# Substitutions in a nanobody against a bacterial 3'-5' exonuclease

A methionine sits on a helix of the target, one turn from a glutamate, in a site that also takes in strands and loops. The target is a 3'-5' exonuclease from a Gammaproteobacteria bacterium, possibly one domain of it, and the binder is a 118-residue nanobody. All structures here are computed, so every binding effect is a prediction, not a measurement.

Target: MLTRTLIRLADRFRNRHSDFQPLFQPYTGSEVVSLDCEMTGLDTKNDHIVSIGAVKIDGNQVKTGESFEAMIDHRQWLSEESIRIHRIRKVDLDDAVSIETAVMAMIEFIGNRPILGYNLRFDLKFLDRYTKPLLGFSLPNQMIELSDLYRKSVVSKRPDVVPHLGFEEILDDLDVPIFGRHTALGDATTVAMAYIKLKRSR

Starting binder: QVQLQESGGGLVQPGGSLRLSCIASGREVRLALFGWFRQVPGKERTFVSGISVSRDLTYYVNSVKGRFTISRDRAKNTVYLQMNSLKPEDTAVYYCAASAVGRAYDYWGQGTQVTVSS

The two are predicted to dock like this:
Amino acid sequence: MLTRTLIRLADRFRNRHSDFQPLFQPYTGSEVVSLDCEMTGLDTKNDHIVSIGAVKIDGNQVKTGESFEAMIDHRQWLSEESIRIHRIRKVDLDDAVSIETAVMAMIEFIGNRPILGYNLRFDLKFLDRYTKPLLGFSLPNQMIELSDLYRKSVVSKRPDVVPHLGFEEILDDLDVPIFGRHTALGDATTVAMAYIKLKRSR
Amino acid sequence: QVQLQESGGGLVQPGGSLRLSCIASGREVRLALFGWFRQVPGKERTFVSGISVSRDLTYYVNSVKGRFTISRDRAKNTVYLQMNSLKPEDTAVYYCAASAVGRAYDYWGQGTQVTVSS
Repeated sequence: MLTRTLIRLADRFRNRHSDFQPLFQPYTGSEVVSLDCEMTGLDTKNDHIVSIGAVKIDGNQVKTGESFEAMIDHRQWLSEESIRIHRIRKVDLDDAVSIETAVMAMIEFIGNRPILGYNLRFDLKFLDRYTKPLLGFSLPNQMIELSDLYRKSVVSKRPDVVPHLGFEEILDDLDVPIFGRHTALGDATTVAMAYIKLKRSR
Repeated sequence: QVQLQESGGGLVQPGGSLRLSCIASGREVRLALFGWFRQVPGKERTFVSGISVSRDLTYYVNSVKGRFTISRDRAKNTVYLQMNSLKPEDTAVYYCAASAVGRAYDYWGQGTQVTVSS
């Protein structure tokens, strides 16, 4: 998107001498990070991140030994329904951390790698509430949207079909098993596998 | 396990400076991040500053930007918080924290009191 491109260029110039300069460097490796966040709801202003999950992809491998997971301590406003929907166990809440710690650790895990996600802009809107105060800018990483990749793949093979871009519809069409649905790490892993399938089928 | 020990707190006048230190010890936990948090009695602990282990990226809450500087000495496994231009609202117990690689666990020190009063 042109507007994001202009913002990234301005942020890069503004940070050319800051401690954050390495985040703006072109990524020269081969890894991609699949990222998913779980939230209390759909309101980007009033709802909260409850967990963050990420896993590294290198080539055709999901590197399950290189994963990141954080549960966010918001117990005072978590409902029983939110806990059930997001599959939050009581023991996970005992290991919860501050949102600032989670976001900083997430940034350390990701570095300047490309970020893959499903409906990634939604997750990024929530993350901006914390990354902008911490960094002075939104994450500048290359963003890869799974649904866009899937749509392009379907249209290239079946140009007259309008594909269904729902998460489960994409996974079913790609024959990708669902790992730990409604957990951030499970969903990030599932997206990573779908990405690999799409890359192989080109 | 990681153990964190803070030092350097004390009483200082407004406009003064303090340097907090945090020594990390323990075995076989790879750390991703160190941070400083502060807590005023009756309120939740809040983020102040953080530093990444691999890249030394530094993070600050807006209220301390330009006044506080986080740094570390890799050889000594020590994290510092240089606090300049201190204000009465900086009065709090300051905690050192660390997170392991791959999971955002908080390892916490015991805290050190900083009091800014005329």

Numbering runs sequentially along each chain and follows no antibody scheme. Each trial modifies the template, meaning the best design so far.

## Trial 1: L33F, L57E, Y59W

Binder L33 lies in CDR1, and L57 and Y59 in CDR2. The starting design cannot be placed reliably on the target, so their contacts are unknown. With these substitutions applied, predicted binding is reduced. The variant is also unplaced, leaving the loss unexplained, and the template stays.

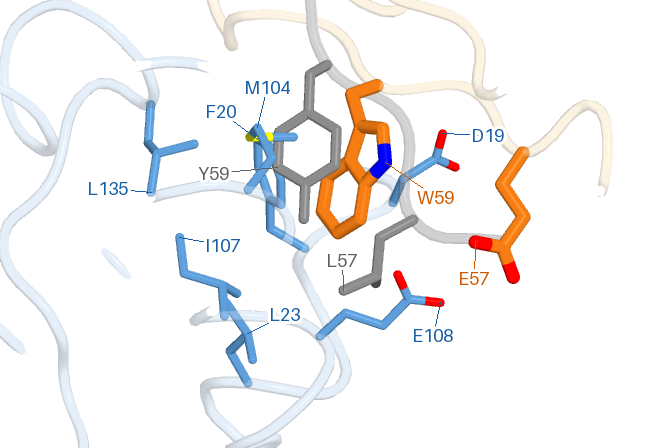
Y59W and L57E, with old side chains gray and new ones orange, near target F20, M104 and I107 in blue. In every panel, a dashed line is a polar contact in that particular model; the text follows the consensus of the predictions, so the two can differ.

## Trial 2: D106Y

Binder D106, in CDR3, likewise has no known contacts. Once the binder acquires D106Y, the complex is expected to be far more stable. Y106 packs against target V97 and T101, and hydrogen bonds to S98, its backbone and T101. A ring tipped with a hydroxyl probably suits this partly nonpolar spot better than a carboxylate. D106Y enters the template.

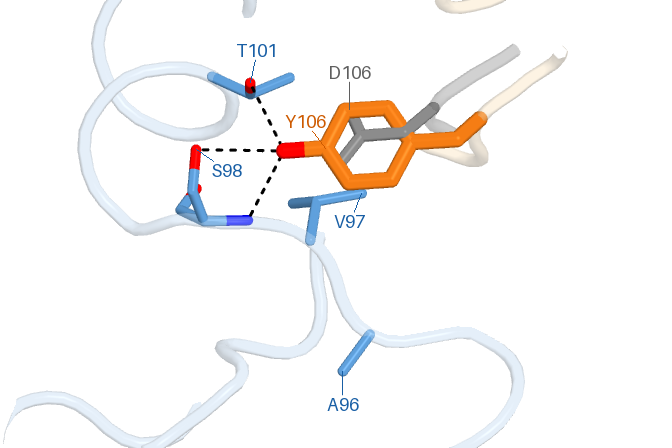
D106Y with target A96, V97, S98 and T101.

## Trial 3: L33M

Binder L33 rests on target M104 and A105. In this model, L33M leaves the binder far worse at binding, and it is dropped. No dependable pose remains. Branched leucine may fit this helix surface in a way that longer, more flexible methionine cannot.

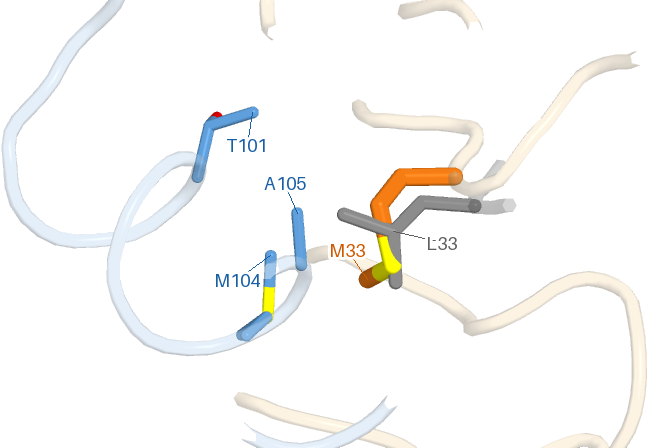
L33M with target T101, M104 and A105.

## Trial 4: A32Q

Binder A32, in CDR1, grazes target E108. Carrying A32Q, the binder is predicted to attach less firmly. Q32 only brushes target A105 and E108, while binder Y106 loses its bond to the target S98 backbone. The extra bulk may nudge the binder out of position, and alanine stays.

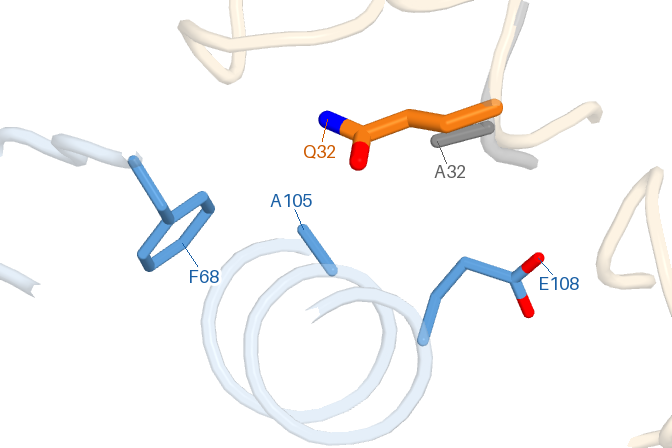
A32Q with target F68, A105 and E108.

## Trial 5: L57F

Binder L57 lies against target D19 and F20. Per the model, binding after L57F moves upward. F57 keeps both contacts and adds target P22, L23 and I107, so the ring seems to fill a largely hydrophobic patch more completely. L57F is carried forward.

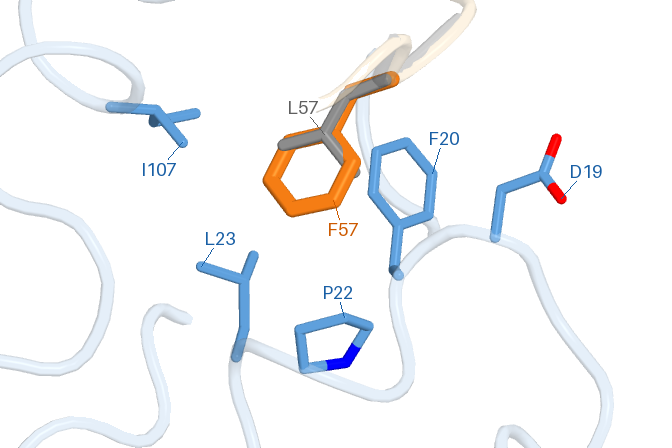
L57F with target D19, F20, P22, L23 and I107.

## Trial 6: G50S, R55E, S99K

In CDR2, G50 skims target M104, while R55 forms a salt bridge with target E108 and bonds to its backbone, close to the like-charged R113. In CDR3, S99 grazes target T101. With these substitutions applied, predicted binding is greatly reduced, and the template stays. The pose becomes uncertain. Repulsion between E55 and target E108 is plausible, but so is crowding at the other positions.

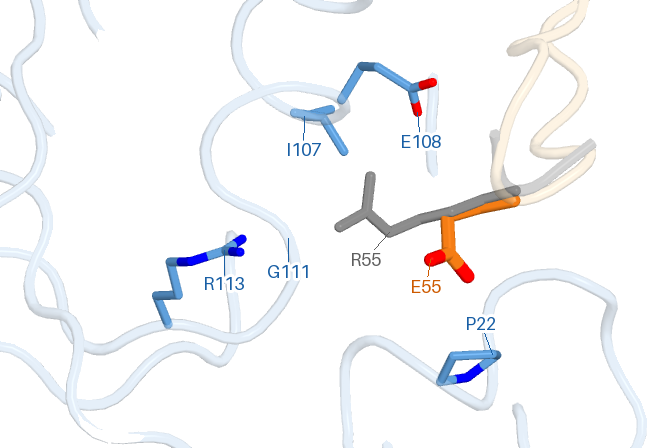
R55E laid onto the template's pose, with target E108 and R113.

## Trial 7: V53F

Binder V53, in CDR2, makes only light contact with target E108. If the binder acquires V53F, the modelled complex is less stable. F53 touches E108 just as lightly, so the contacts do not explain the loss. Valine stays.

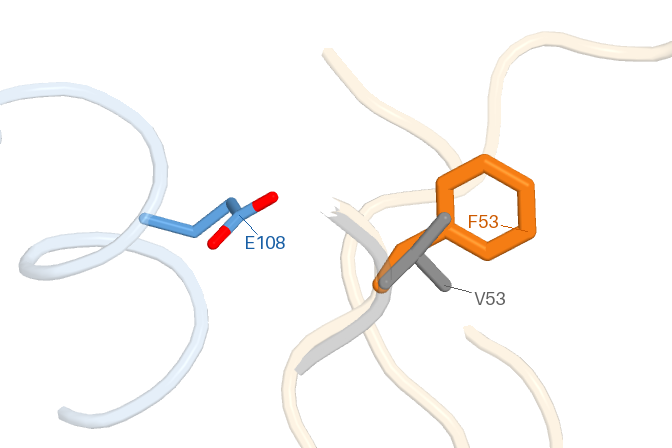
V53F with target E108.

## Trial 8: S52R

Binder S52, in CDR2, hydrogen bonds to target E108. In this model, S52R makes the binder far worse at binding, and it is discarded. The variant has no reliable placement. Although arginine complements glutamate in charge, it is probably too long for this space.

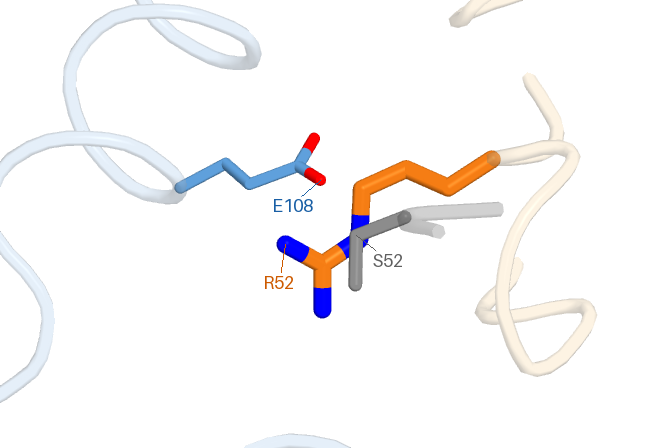
S52R with target E108.

## Trial 9: S52D, V53I, R103N

Binder S52 bonds to target E108, which V53 brushes, and R103 in CDR3 forms a salt bridge with target D95. Carrying all three substitutions, the binder is expected to attach far less firmly. Its position cannot be trusted. Placing an acid beside E108 and removing a salt bridge could both hurt, though neither is isolated. The template is unchanged.

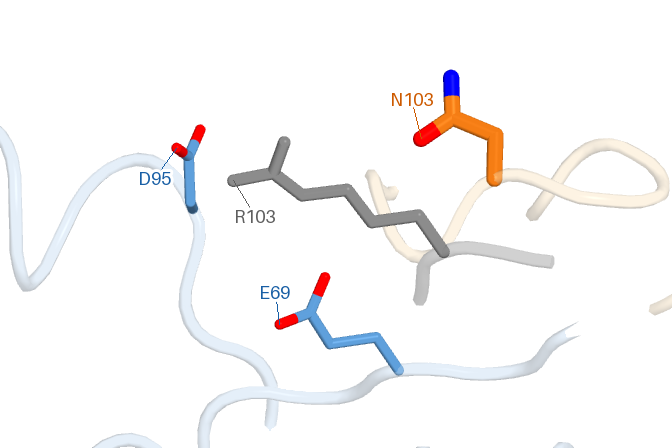
R103N laid onto the template's pose, with target E69 and D95.

## Trial 10: Y105K

Binder Y105, in CDR3, lightly touches target D95 and V97. Per the model, binding rises after Y105K. K105 makes the same faint contacts, which leaves the cause open, although attraction to acidic D95 is a reasonable guess. Y105K joins the template.

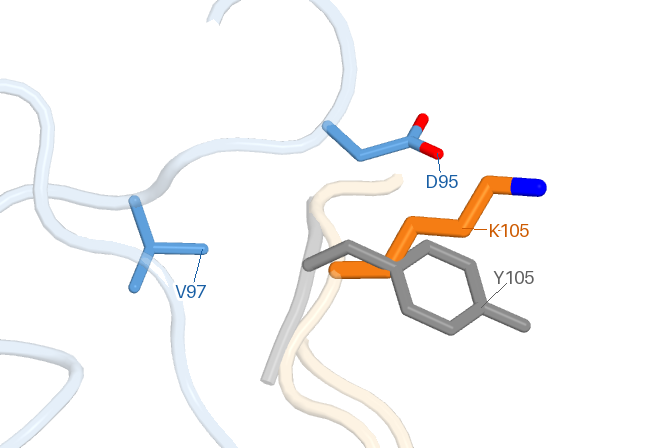
Y105K with target D95 and V97.

## Trial 11: V53R, Y59V, G102W

The backbone of binder V53 now bonds to target E108, and Y59 packs against target F20, M104, L134 and L135. G102, in CDR3, pairs backbone to backbone with target E69. With these substitutions applied, predicted binding falls sharply, and none is kept.

V59 retains only M104 and L134, R53 grazes E108, and W102 skims target S67, F68 and E69 without the backbone bond. Binder R55 loses its links to E108. These losses apparently outweigh a new salt bridge from binder E44 to target R75 and closer packing of K105 on target D95.

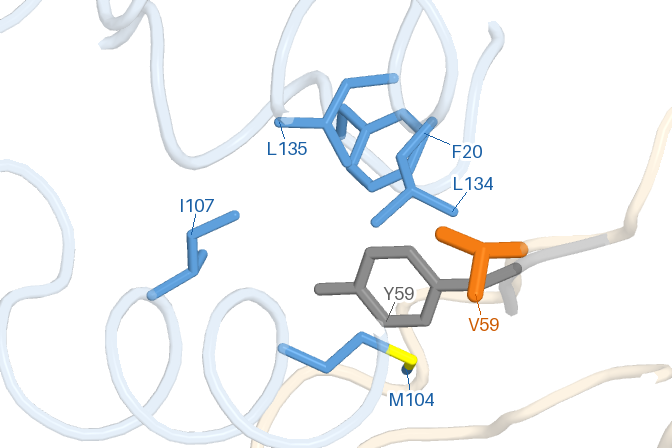
Y59V with target F20, M104, L134 and L135.

## Trial 12: R55L

Binder R55 holds target E108 by a salt bridge and a bond to its backbone, but lies near target R113. Given R55L, the modelled complex is about as stable as before. L55 packs against target I107 and E108 and bonds to E108 through its own backbone, while binder S54 loses a bond to E108. Packing and relief of repulsion may offset the lost polar contacts. The template keeps R55.

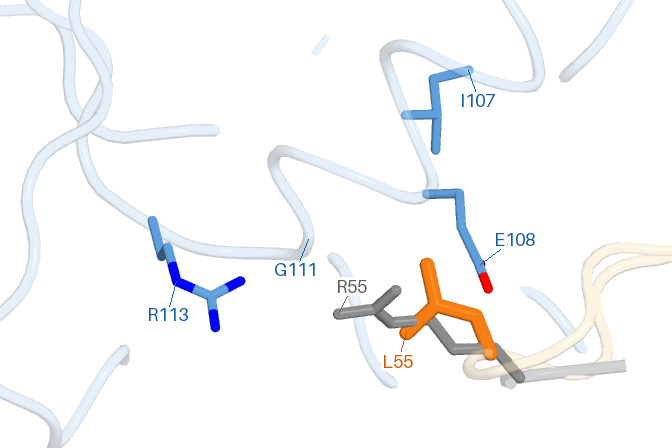
R55L with target I107, E108, G111 and R113.

## Trial 13: R55L, S99V, G102R

Binder R55 pairs with target E108, S99 brushes target T101, and G102 bonds to the target E69 backbone. In this model, the three substitutions leave the binder better at binding, and all enter the template.

L55 again rests on target I107 and E108, and V99 packs against T101. R102 keeps the E69 pairing and adds bonds to target S67 and the T64 backbone. Binder A32, S52 and V101 gain packing, whereas L33, F47 and V53 each lose a contact. Since R55L alone is neutral, the gain probably involves one or both CDR3 substitutions.

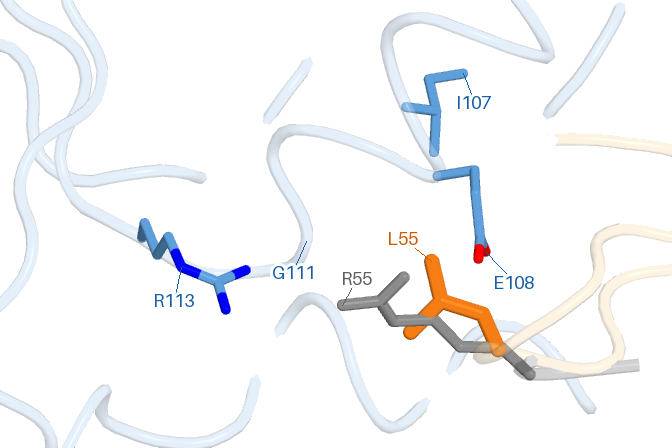
R55L with target I107, E108, G111 and R113.

## Trial 14: L55R, R102M, Y106R

Binder L55 contacts target I107 and E108; R102 bonds to target T64, S67 and E69; and Y106 engages target V97, S98 and T101. Carrying these substitutions, the binder is predicted to attach far less firmly, so the template stands.

R55 packs only against target P22, and M102 keeps just the E69 pairing. R106 still covers V97 and T101, but trades the tyrosine's hydrogen bonds for one to the target A96 backbone and approaches target R75. Lost bonds and charge repulsion likely combine.

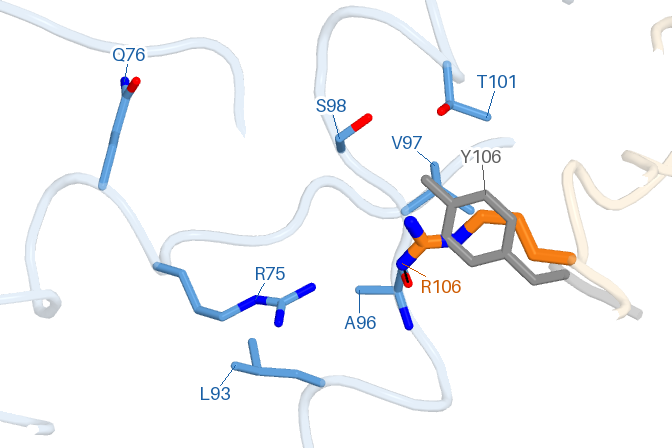
Y106R with target R75, A96, V97, S98 and T101.

## Trial 15: S54T

Binder S54, in CDR2, bonds to target E108 through both backbone and side chain. Per the model, binding after S54T hardly moves. T54 makes the same bonds, suggesting that its extra methyl adds little. Serine stays.

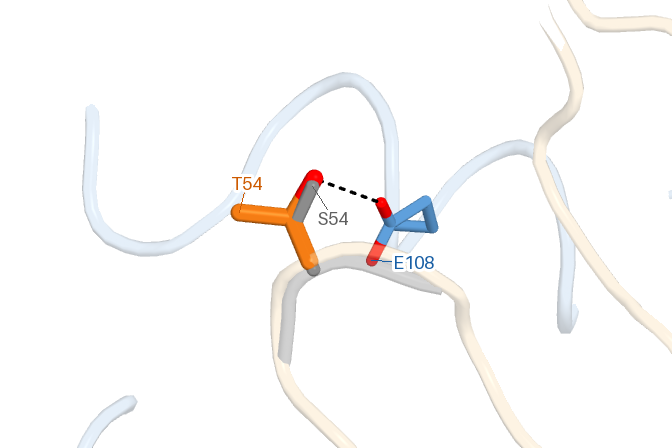
S54T with target E108.

## Trial 16: V101T, A104L, Y106L

In CDR3, V101 rests on target F109, A104 pairs with the target E69 backbone and touches A70, and Y106 engages target V97, S98 and T101. With these substitutions applied, predicted binding is greatly reduced, and they are dropped.

Binder T101 finds no steady partner. L104 reaches target F68, A70, V97, A102 and A105 but loses the backbone pairing, and L106 keeps only V97. The added hydrophobic contact seems unable to replace the lost hydrogen bonds and packing.

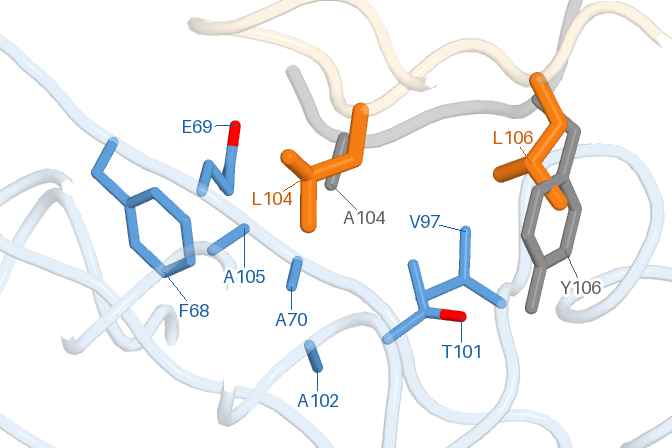
A104L and Y106L with target F68, E69, A70, V97 and T101.

## The resulting design

The best design, from trial 13, carries R55L, L57F, S99V, G102R, Y105K and D106Y. Its interface is confidently modelled, and its predicted binding is far better than that of the start.

Final binder: QVQLQESGGGLVQPGGSLRLSCIASGREVRLALFGWFRQVPGKERTFVSGISVSLDFTYYVNSVKGRFTISRDRAKNTVYLQMNSLKPEDTAVYYCAAVAVRRAKYYWGQGTQVTVSS

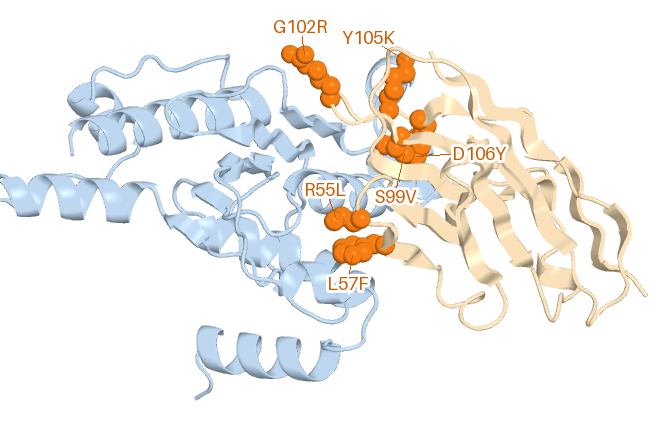
The final complex, with the target pale blue, the binder pale orange and side chains that differ from the start as orange spheres.

The predictions favor tyrosine at binder position 106, where it both packs and hydrogen bonds around target V97, S98 and T101. They favor aromatic F57 and Y59 on the hydrophobic surface around target F20, and leucine at 33 against target M104 and A105. Target E108 appears to suit small hydroxyl residues at 52 and 54, while 55 accepts arginine or leucine.

In CDR3, they favor backbone pairing from 102 and 104 to target E69, with basic side chains near target E69 and D95. Lysine at 105 is supported on its own, whereas binder V99, V101, R102, R103 and A104 are supported only by combined substitutions. The predictions argue against added bulk at 32, 52 and 53 and, less certainly, against acids near target E108 or large hydrophobic residues that disturb the E69 pairing.